Side-chain swaps in a minibinder against an Auritidibacter iron chaperone

The binder covered a patch of strands, their flanking loops and a little helix on an iron chaperone from Auritidibacter. Every structure and binding outcome here was computed, and none was measured.

Target sequence: MSAAIVTFQDYLELIADTEHQEKFVALVRSTEAMHAGLTVEIKWNTPMLTLGGTFIIAFSVAKTHIAVGPELVILEQFRARVSEAGYQSTKSQFTIPWDAEVNWSLLREMVEQTIMLKKGSKTFWYAG

Starting binder, 63 residues: DDEDDELIKNLVKEFREELKNKGVTVEVDSDGRFIFKLPNGKYITVEPDDAWFALQEIYQEQQ

Structure prediction before any mutation:
């Protein structure tokens, strides 16, 4: 059996810097706690929060930041607010530098809006 | 590095399985980046840590 990233703990073991690991865990777990039923899963070597089998939001680490990946339509809806929070963004993600404060109200609103948008979804990704 | 190579091979396998019915091919270039070749001729090239973001773009292109 080849080595694989199967659990959230497996992913965390890839983060060598202890303070980065602690911040990342806090981010993911606090976001998971924002709505009953959110579950952390590893898909494509990446921690993802799902609700009832549908994708809500993903997190990954890089050398200088945490990358946060909501649905594309949700990131576009919140892009001005992401910028106002001081975060850089691309088409598909925004980034929280390791030394930056996490904007919890922004994350909560994004998560809640995604859950509302995808209520009743039968697909992992947003279909439309 | 054998463990890193195995992680990449497993990730390529997962992407190929996810995309097998969509006509997308998945390769890794000599710089270690993932290349997704879409049936419309478009290429999406991403670093391994960011490869999963490409799935959202690929699904958008298929709509």
């Amino acid at each position: 059996m080849s080595a694989a990233i199967v659990t959230f703990q497996d992913y965390l073991e890839l983060i060598a810097d202890t303070e980065h690991q602690e911040k990342f865990v806090a981010l993911v777990r606090s976001t998971e706690a924002m709505h009953a039923g959110l579950t952390v899963e590893i898909k494509w070597n990446t921690p993802m929060l799902t609700l009832g089998g549908t994708f809500i939001i993903a997190f990954s680490v890089a050398k200088t930041h945490i990358a946060v990946g909501p649905e594309l339509v949700i990131l576009e809806q919140f892009r001005a607010r992401v910028s106002e929070a001081g975060y850089q963004s691309t088409k598909s993600q925004f980034t929280i530098p390791w030394d930056a404060e996490v904007n919890w109200s922004l994350l909560r609103e994004m998560v809640e809006q995604t859950i509302m948008l995808k209520k009743g979804s039968k697909t992992f990704w947003y279909a439309g | 590095d054998d463990e890193d190579d195995e992680l990449i091979k497993n990730l390529v396998k997962e992407f190929r399985e996810e995309l097998k019915n969509k006509g997308v091919t998945v390769e890794v270039d000599s710089d270690g980046r993932f290349i997704f070749k879409l049936p419309n001729g478009k290429y999406i090239t991403v670093e391994p840590d960011d490869a999963w973001f490409a799935l959202q773009e690929i699904y958008q292109e298929q709509q």

The binder's first helix lay along target Ala3 to Ile5 and Trp44, while its second crossed the strands toward target Leu72 and Trp125. All swaps were made in the binder, and each mutant was compared with the template, the best design up to that point.

The first mutant had isoleucine in place of Leu7, which packed on target Ala3, Ala4 and Ile5. Its predicted interaction with the target was essentially unaffected, and the template stayed. Ile7 only grazed target Ala3 and Asn45, suggesting that little depended on leucine's closer fit.

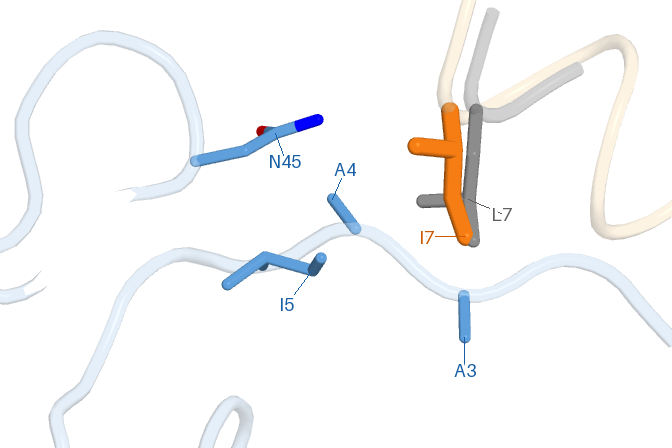
Isoleucine (orange) in place of Leu7 (gray), with target Ala3, Ala4, Ile5 and Asn45 in blue. In every panel, a dashed line is a polar contact in that particular model; the text goes by what most predictions agree on, which may be fewer bonds.

Next came methionine in place of Leu7, phenylalanine in place of Leu11 and glutamate in place of Gln56. Leu7 lay on the target's N-terminus and Leu11 on target Trp44, while Gln56 packed on target Leu72 and Trp125 and hydrogen-bonded to the Pro70 backbone. Predicted binding went down, and the swaps were dropped. No reliable pose emerged. Glutamate cannot donate a hydrogen bond as glutamine can, but that was only one possible cause.

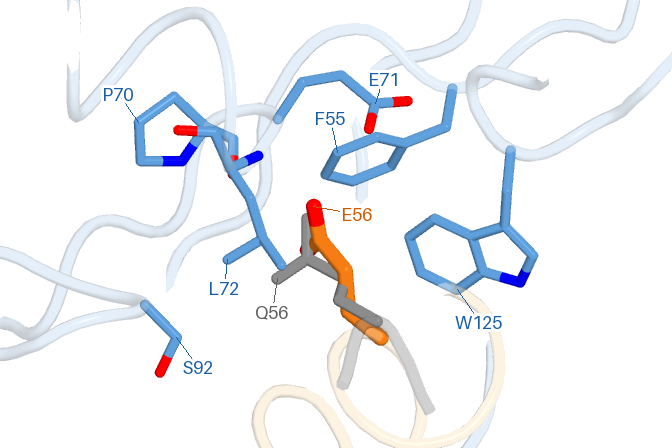
Glutamate in place of Gln56, overlaid on the template's pose near target Pro70, Leu72 and Trp125.

Aspartate in place of Glu6 shortened a side chain that just brushed target Ala3. It left modelled binding about where it was and was not kept. The mutant's pose was uncertain, so its contacts offered no explanation.

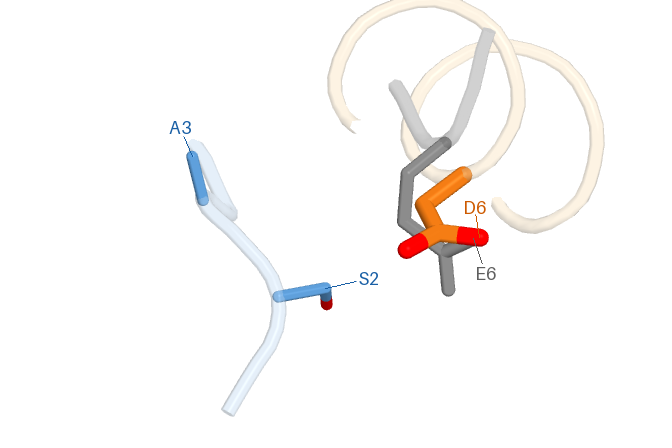
Aspartate in place of Glu6, beside target Ser2 and Ala3.

Another mutant combined threonine in place of Asn10, threonine in place of Phe53 and tryptophan in place of Gln60. Asn10 had hydrogen-bonded to the target's Ala3 backbone, Phe53 had packed on target Gly69, Ser92 and Gln93, and Gln60 on target Leu72. The computed interaction suffered, and the template stood. Losing the Phe53 ring may have mattered, but the swaps came together and gave no dependable pose.

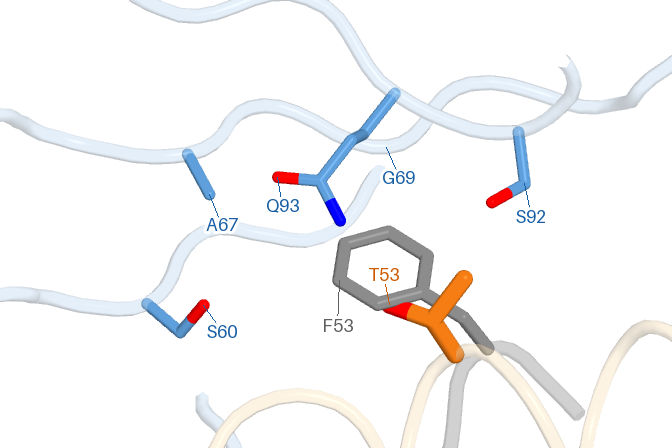
Threonine in place of Phe53, overlaid on the template's pose near target Gly69, Ser92 and Gln93.

Glutamine in place of Glu14 removed a charge that rested against target Trp44. Predicted binding went up, and this mutant became the template. Gln14 kept the packing and added a hydrogen bond to that tryptophan's backbone, probably because an amide can donate where a carboxylate cannot.

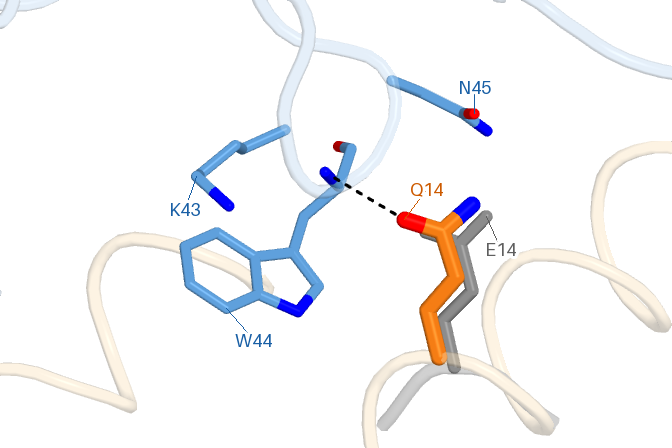
Glutamine in place of Glu14, with target Lys43, Trp44 and Asn45.

Tyrosine in place of Glu3, valine in place of Gln14 and phenylalanine in place of Gln63 followed. Glu3 had packed on target Met1, Gln14 had bonded to target Trp44, and Gln63 had skimmed target Ala127. Together the swaps shifted modelled binding unfavorably and were discarded. The pose was unresolved; valine's lack of a hydrogen-bonding side chain was one suspect.

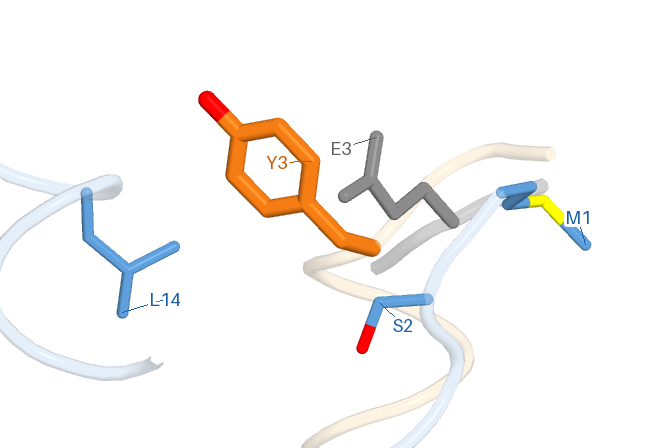
Tyrosine in place of Glu3, overlaid on the template's pose near target Met1, Ser2 and Leu14.

Aspartate in place of Leu55 put a charge where leucine had packed on target Trp44 and Trp125. The predicted interaction benefited, and the swap was kept. Asp55 still touched Trp44 and now hydrogen-bonded to Trp125. Binder Glu18 traded packing for a hydrogen bond to Trp44, binder Gln60 bonded to the target's Tyr126 backbone, and binder Gln14 lost its hold on Trp44. In this setting, carboxylates pairing with the indole NH groups apparently outweighed the lost contacts.

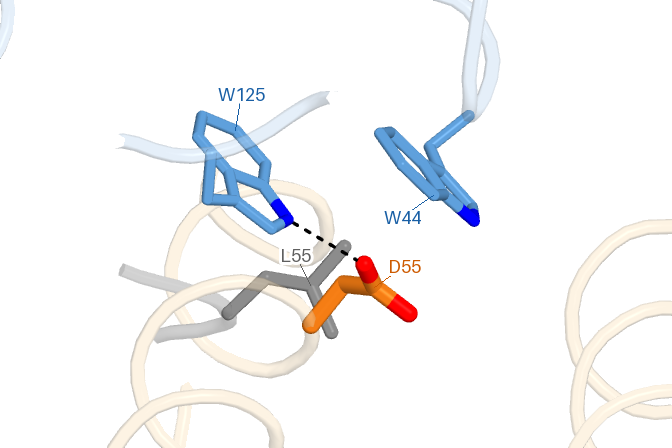
Aspartate in place of Leu55, with target Trp44 and Trp125.

Tryptophan in place of Tyr59 enlarged a ring lying on target Thr123 and Trp125. Computed binding rose, giving a new template. Trp59 kept the same partners, perhaps covering them more fully, and binder Trp52 gained packing on target Gln93.

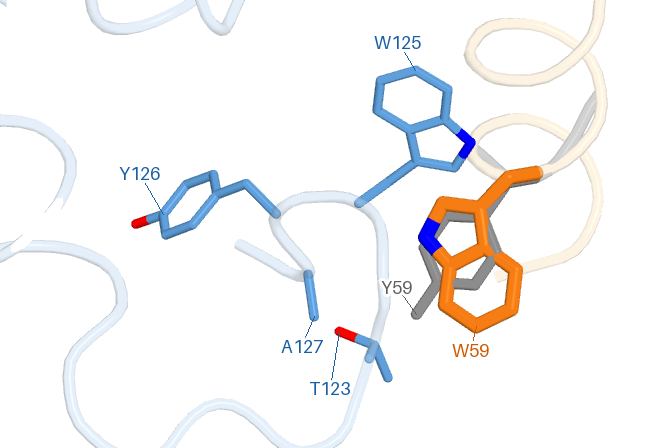
Tryptophan in place of Tyr59, with target Thr123, Trp125, Tyr126 and Ala127.

The next mutant carried histidine in place of Leu7, glutamate in place of Asp49 and glutamate in place of Gln56. Leu7 had covered target Ala3 to Ile5, Asp49 had grazed target Thr46, and Gln56 had hydrogen-bonded to target Glu71 while packing on Leu72 and Trp125. The set shifted predicted binding very unfavorably and was dropped. No trustworthy pose resulted, though Glu56 might have repelled target Glu71, and histidine may have been too polar for its nonpolar neighbors.

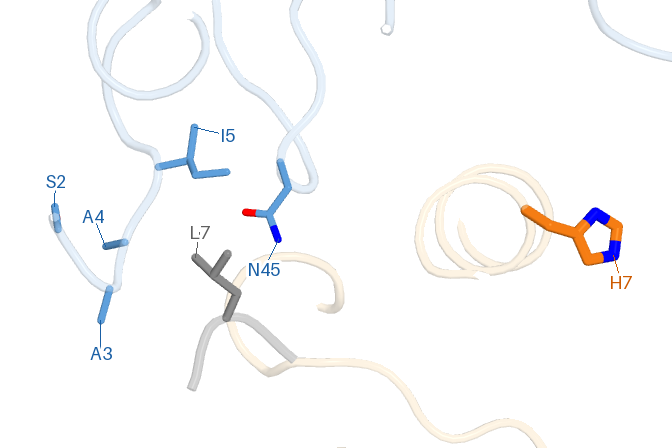
Histidine in place of Leu7, overlaid on the template's pose near target Ala3, Ala4 and Ile5.

Leucine in place of Asp55 restored the original residue where aspartate touched target Trp44 and bonded to Trp125. The modelled interaction suffered badly, so Asp55 stayed. Leu55 packed only on Trp44. Binder Gln14 regained its contacts there, but the hydrogen bonds from binder Glu18 to target Trp44 and from binder Gln56 to target Glu71 vanished. Aspartate seemed to support a wider polar network in this template.

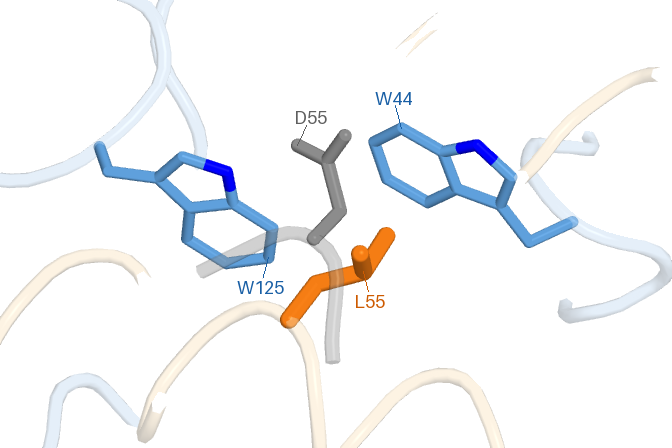
Leucine in place of Asp55, with target Trp44 and Trp125.

Then came leucine in place of Phe15, valine in place of Glu18 and arginine in place of Asp49. Phe15 had packed on target Trp44, Glu18 had hydrogen-bonded to it, and Asp49 had lightly touched target Thr46. Predicted binding fell steeply, and nothing was carried forward. Without a credible pose, the loss of Glu18's carboxylate and the charge reversal at position 49 could not be told apart from the ring's removal.

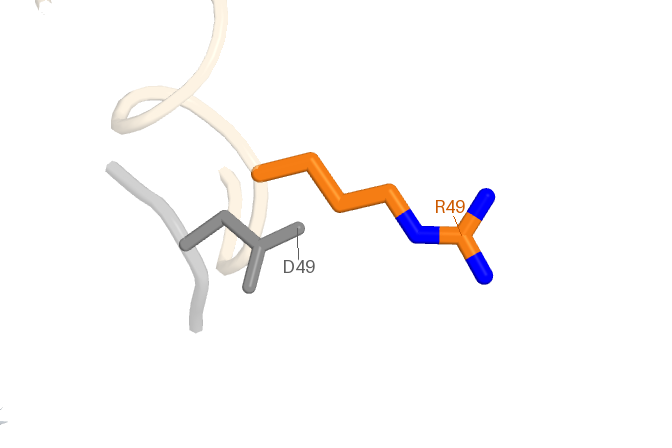
Arginine in place of Asp49, overlaid on the template's pose, with no target residue near enough to draw.

Isoleucine in place of Leu7 and leucine in place of Phe15 were then joined by histidine in place of Gln60. The old residues had met target Ala3 to Ile5, Trp44 and, marginally, Tyr126, respectively. The swaps shifted computed binding favorably, and all were kept. Ile7 packed on target Ala3 and Ile5, Leu15 and His60 only brushed their old partners, and binder Leu11 gained target Asn45. These small changes did not clearly explain the gain.

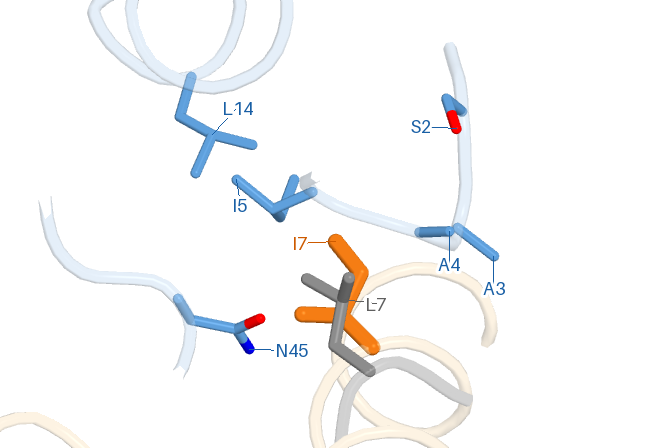
Isoleucine in place of Leu7, with target Ala3, Ile5 and Asn45.

The following mutant had histidine in place of Asp49, phenylalanine in place of Trp52 and leucine in place of Asp55. Asp49 had skimmed target Thr46, Trp52 had spread over a patch including target Thr46, Met48, Ala58, Gly69 and Gln93, and Asp55 had touched target Trp44 and bonded to Trp125. The predicted interaction benefited, and this became the template. His49 packed on target Ala62 and bonded through its backbone to target Ser60. Phe52 nestled against target Trp44, Thr46, Met48, Phe55, Ala58 and Trp125, and Leu55 packed on both tryptophans. Binder Gln14 bonded to target Trp44 again, while binder Glu18 and Asn10 lost hydrogen bonds. Perhaps the smaller ring let the helix settle in a way that suited leucine, though no swap could be credited alone.

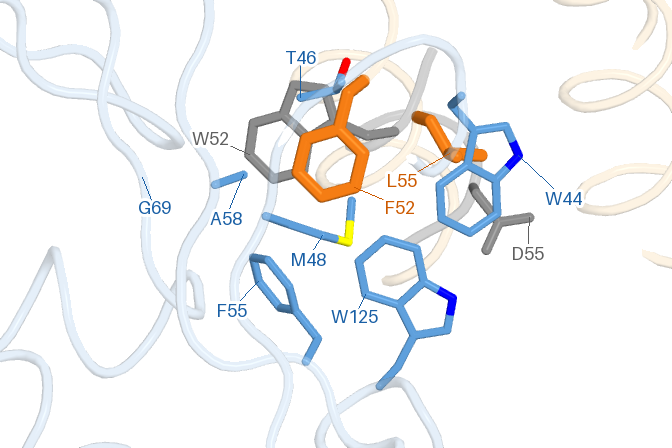
Phenylalanine in place of Trp52 and leucine in place of Asp55, with target Trp44, Met48, Phe55 and Trp125.

Glutamine in place of Glu6 neutralized a residue that scarcely reached target Ala3. Modelled binding stayed put, as did the template. Gln6 packed on Ala3, a peripheral contact that seemingly added little.

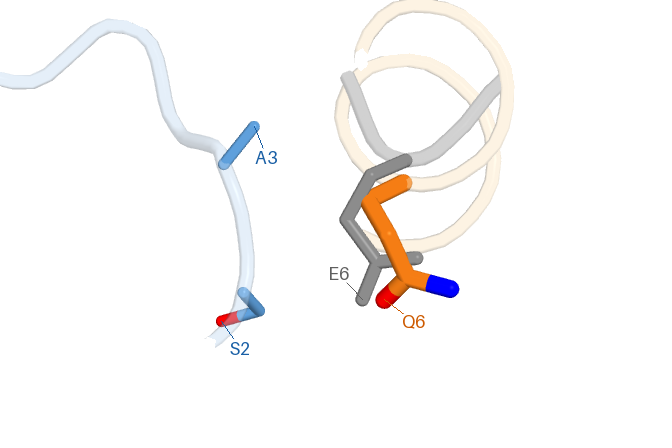
Glutamine in place of Glu6, beside target Ser2 and Ala3.

Lysine in place of Leu15, alanine in place of Phe52 and arginine in place of Glu61 came next. Leu15 had packed on target Trp44, Phe52 had filled the hydrophobic patch, and Glu61 had formed a salt bridge with target Lys91. The combination shifted predicted binding sharply downward and was set aside. Lys15 still touched Trp44, but Ala52 reached only Trp44 and Thr46, and Arg61 found no lasting partner. The emptied patch and broken salt bridge were both plausible causes.

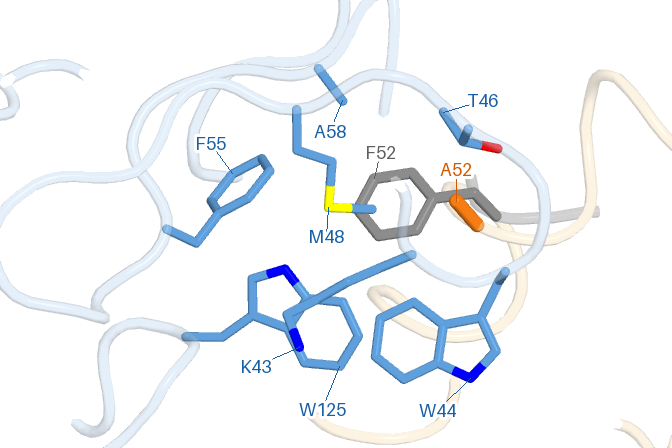
Alanine in place of Phe52, with target Trp44, Thr46, Met48, Phe55, Ala58 and Trp125.

Tyrosine in place of Gln56 put a ring where the amide bonded to the target's Pro70 backbone and packed on Leu72 and Trp125. The computed interaction suffered greatly, and Gln56 stayed. Tyr56 added packing on target Phe55 and Glu71 and hydrogen bonds to Glu71 and the Leu72 backbone. However, the Pro70 bond disappeared, and binder Gln14, Phe53 and His60 each lost a contact, suggesting that the bulky ring unseated its surroundings.

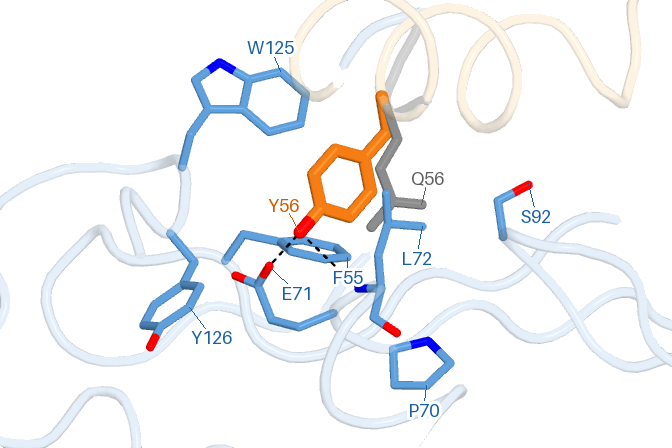
Tyrosine in place of Gln56, with target Phe55, Pro70, Glu71, Leu72 and Trp125.

Leucine in place of Glu3 made a side chain resting on target Ala3 nonpolar. Predicted binding held about level, and the swap was not adopted. Leu3 also reached target Met1, but binder Ile7 lost target Ala3, possibly an even trade.

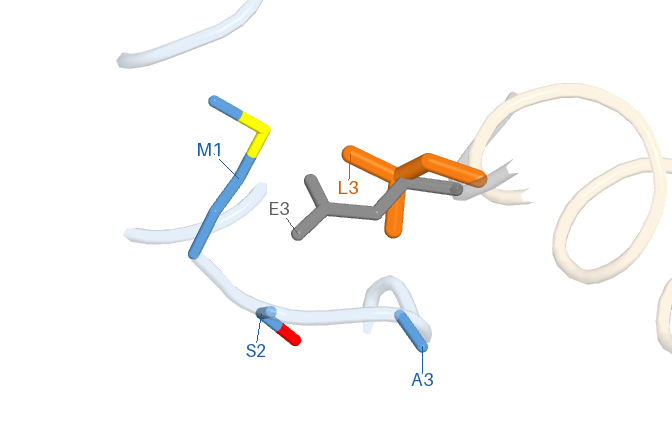
Leucine in place of Glu3, with target Met1, Ser2 and Ala3.

The best design carried Ile7, Gln14, Leu15, His49, Phe52, Trp59 and His60, with position 55 back to leucine. It had a confidently modelled interface and was predicted to bind far better than the start.

Final binder: DDEDDEIIKNLVKQLREELKNKGVTVEVDSDGRFIFKLPNGKYITVEPHDAFFALQEIWHEQQ

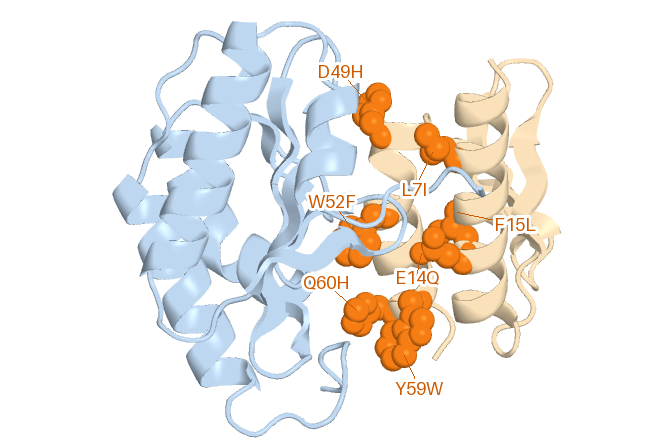
The final complex, with the target pale blue, the binder pale orange and side chains that differ from the start as orange spheres.

For this target, the predictions favored covering Trp44, Trp125 and the hydrophobic patch around Met48, Phe55 and Ala58. On the binder, that meant aromatic rings at 52 and 53 over the strands, tryptophan at 59 against target Trp125, and nonpolar residues at 11 and 15 against target Trp44. Position 55 depended on context: aspartate was preferred alongside Asp49 and Trp52, while leucine served alongside His49 and Phe52.

The favored polar residues were glutamine at 14 and 56, each bonding to target backbone, with glutamate retained at 18 near the target's tryptophans and at 61 opposite target Lys91. Position 7 accepted leucine or isoleucine, and single swaps at 3 and 6 mattered little. The predictions argued most directly against tyrosine at 56 and, less certainly because other swaps came along, against glutamate at 56, small residues at 52 or 53, valine at 14 or 18, and a positive charge at 61.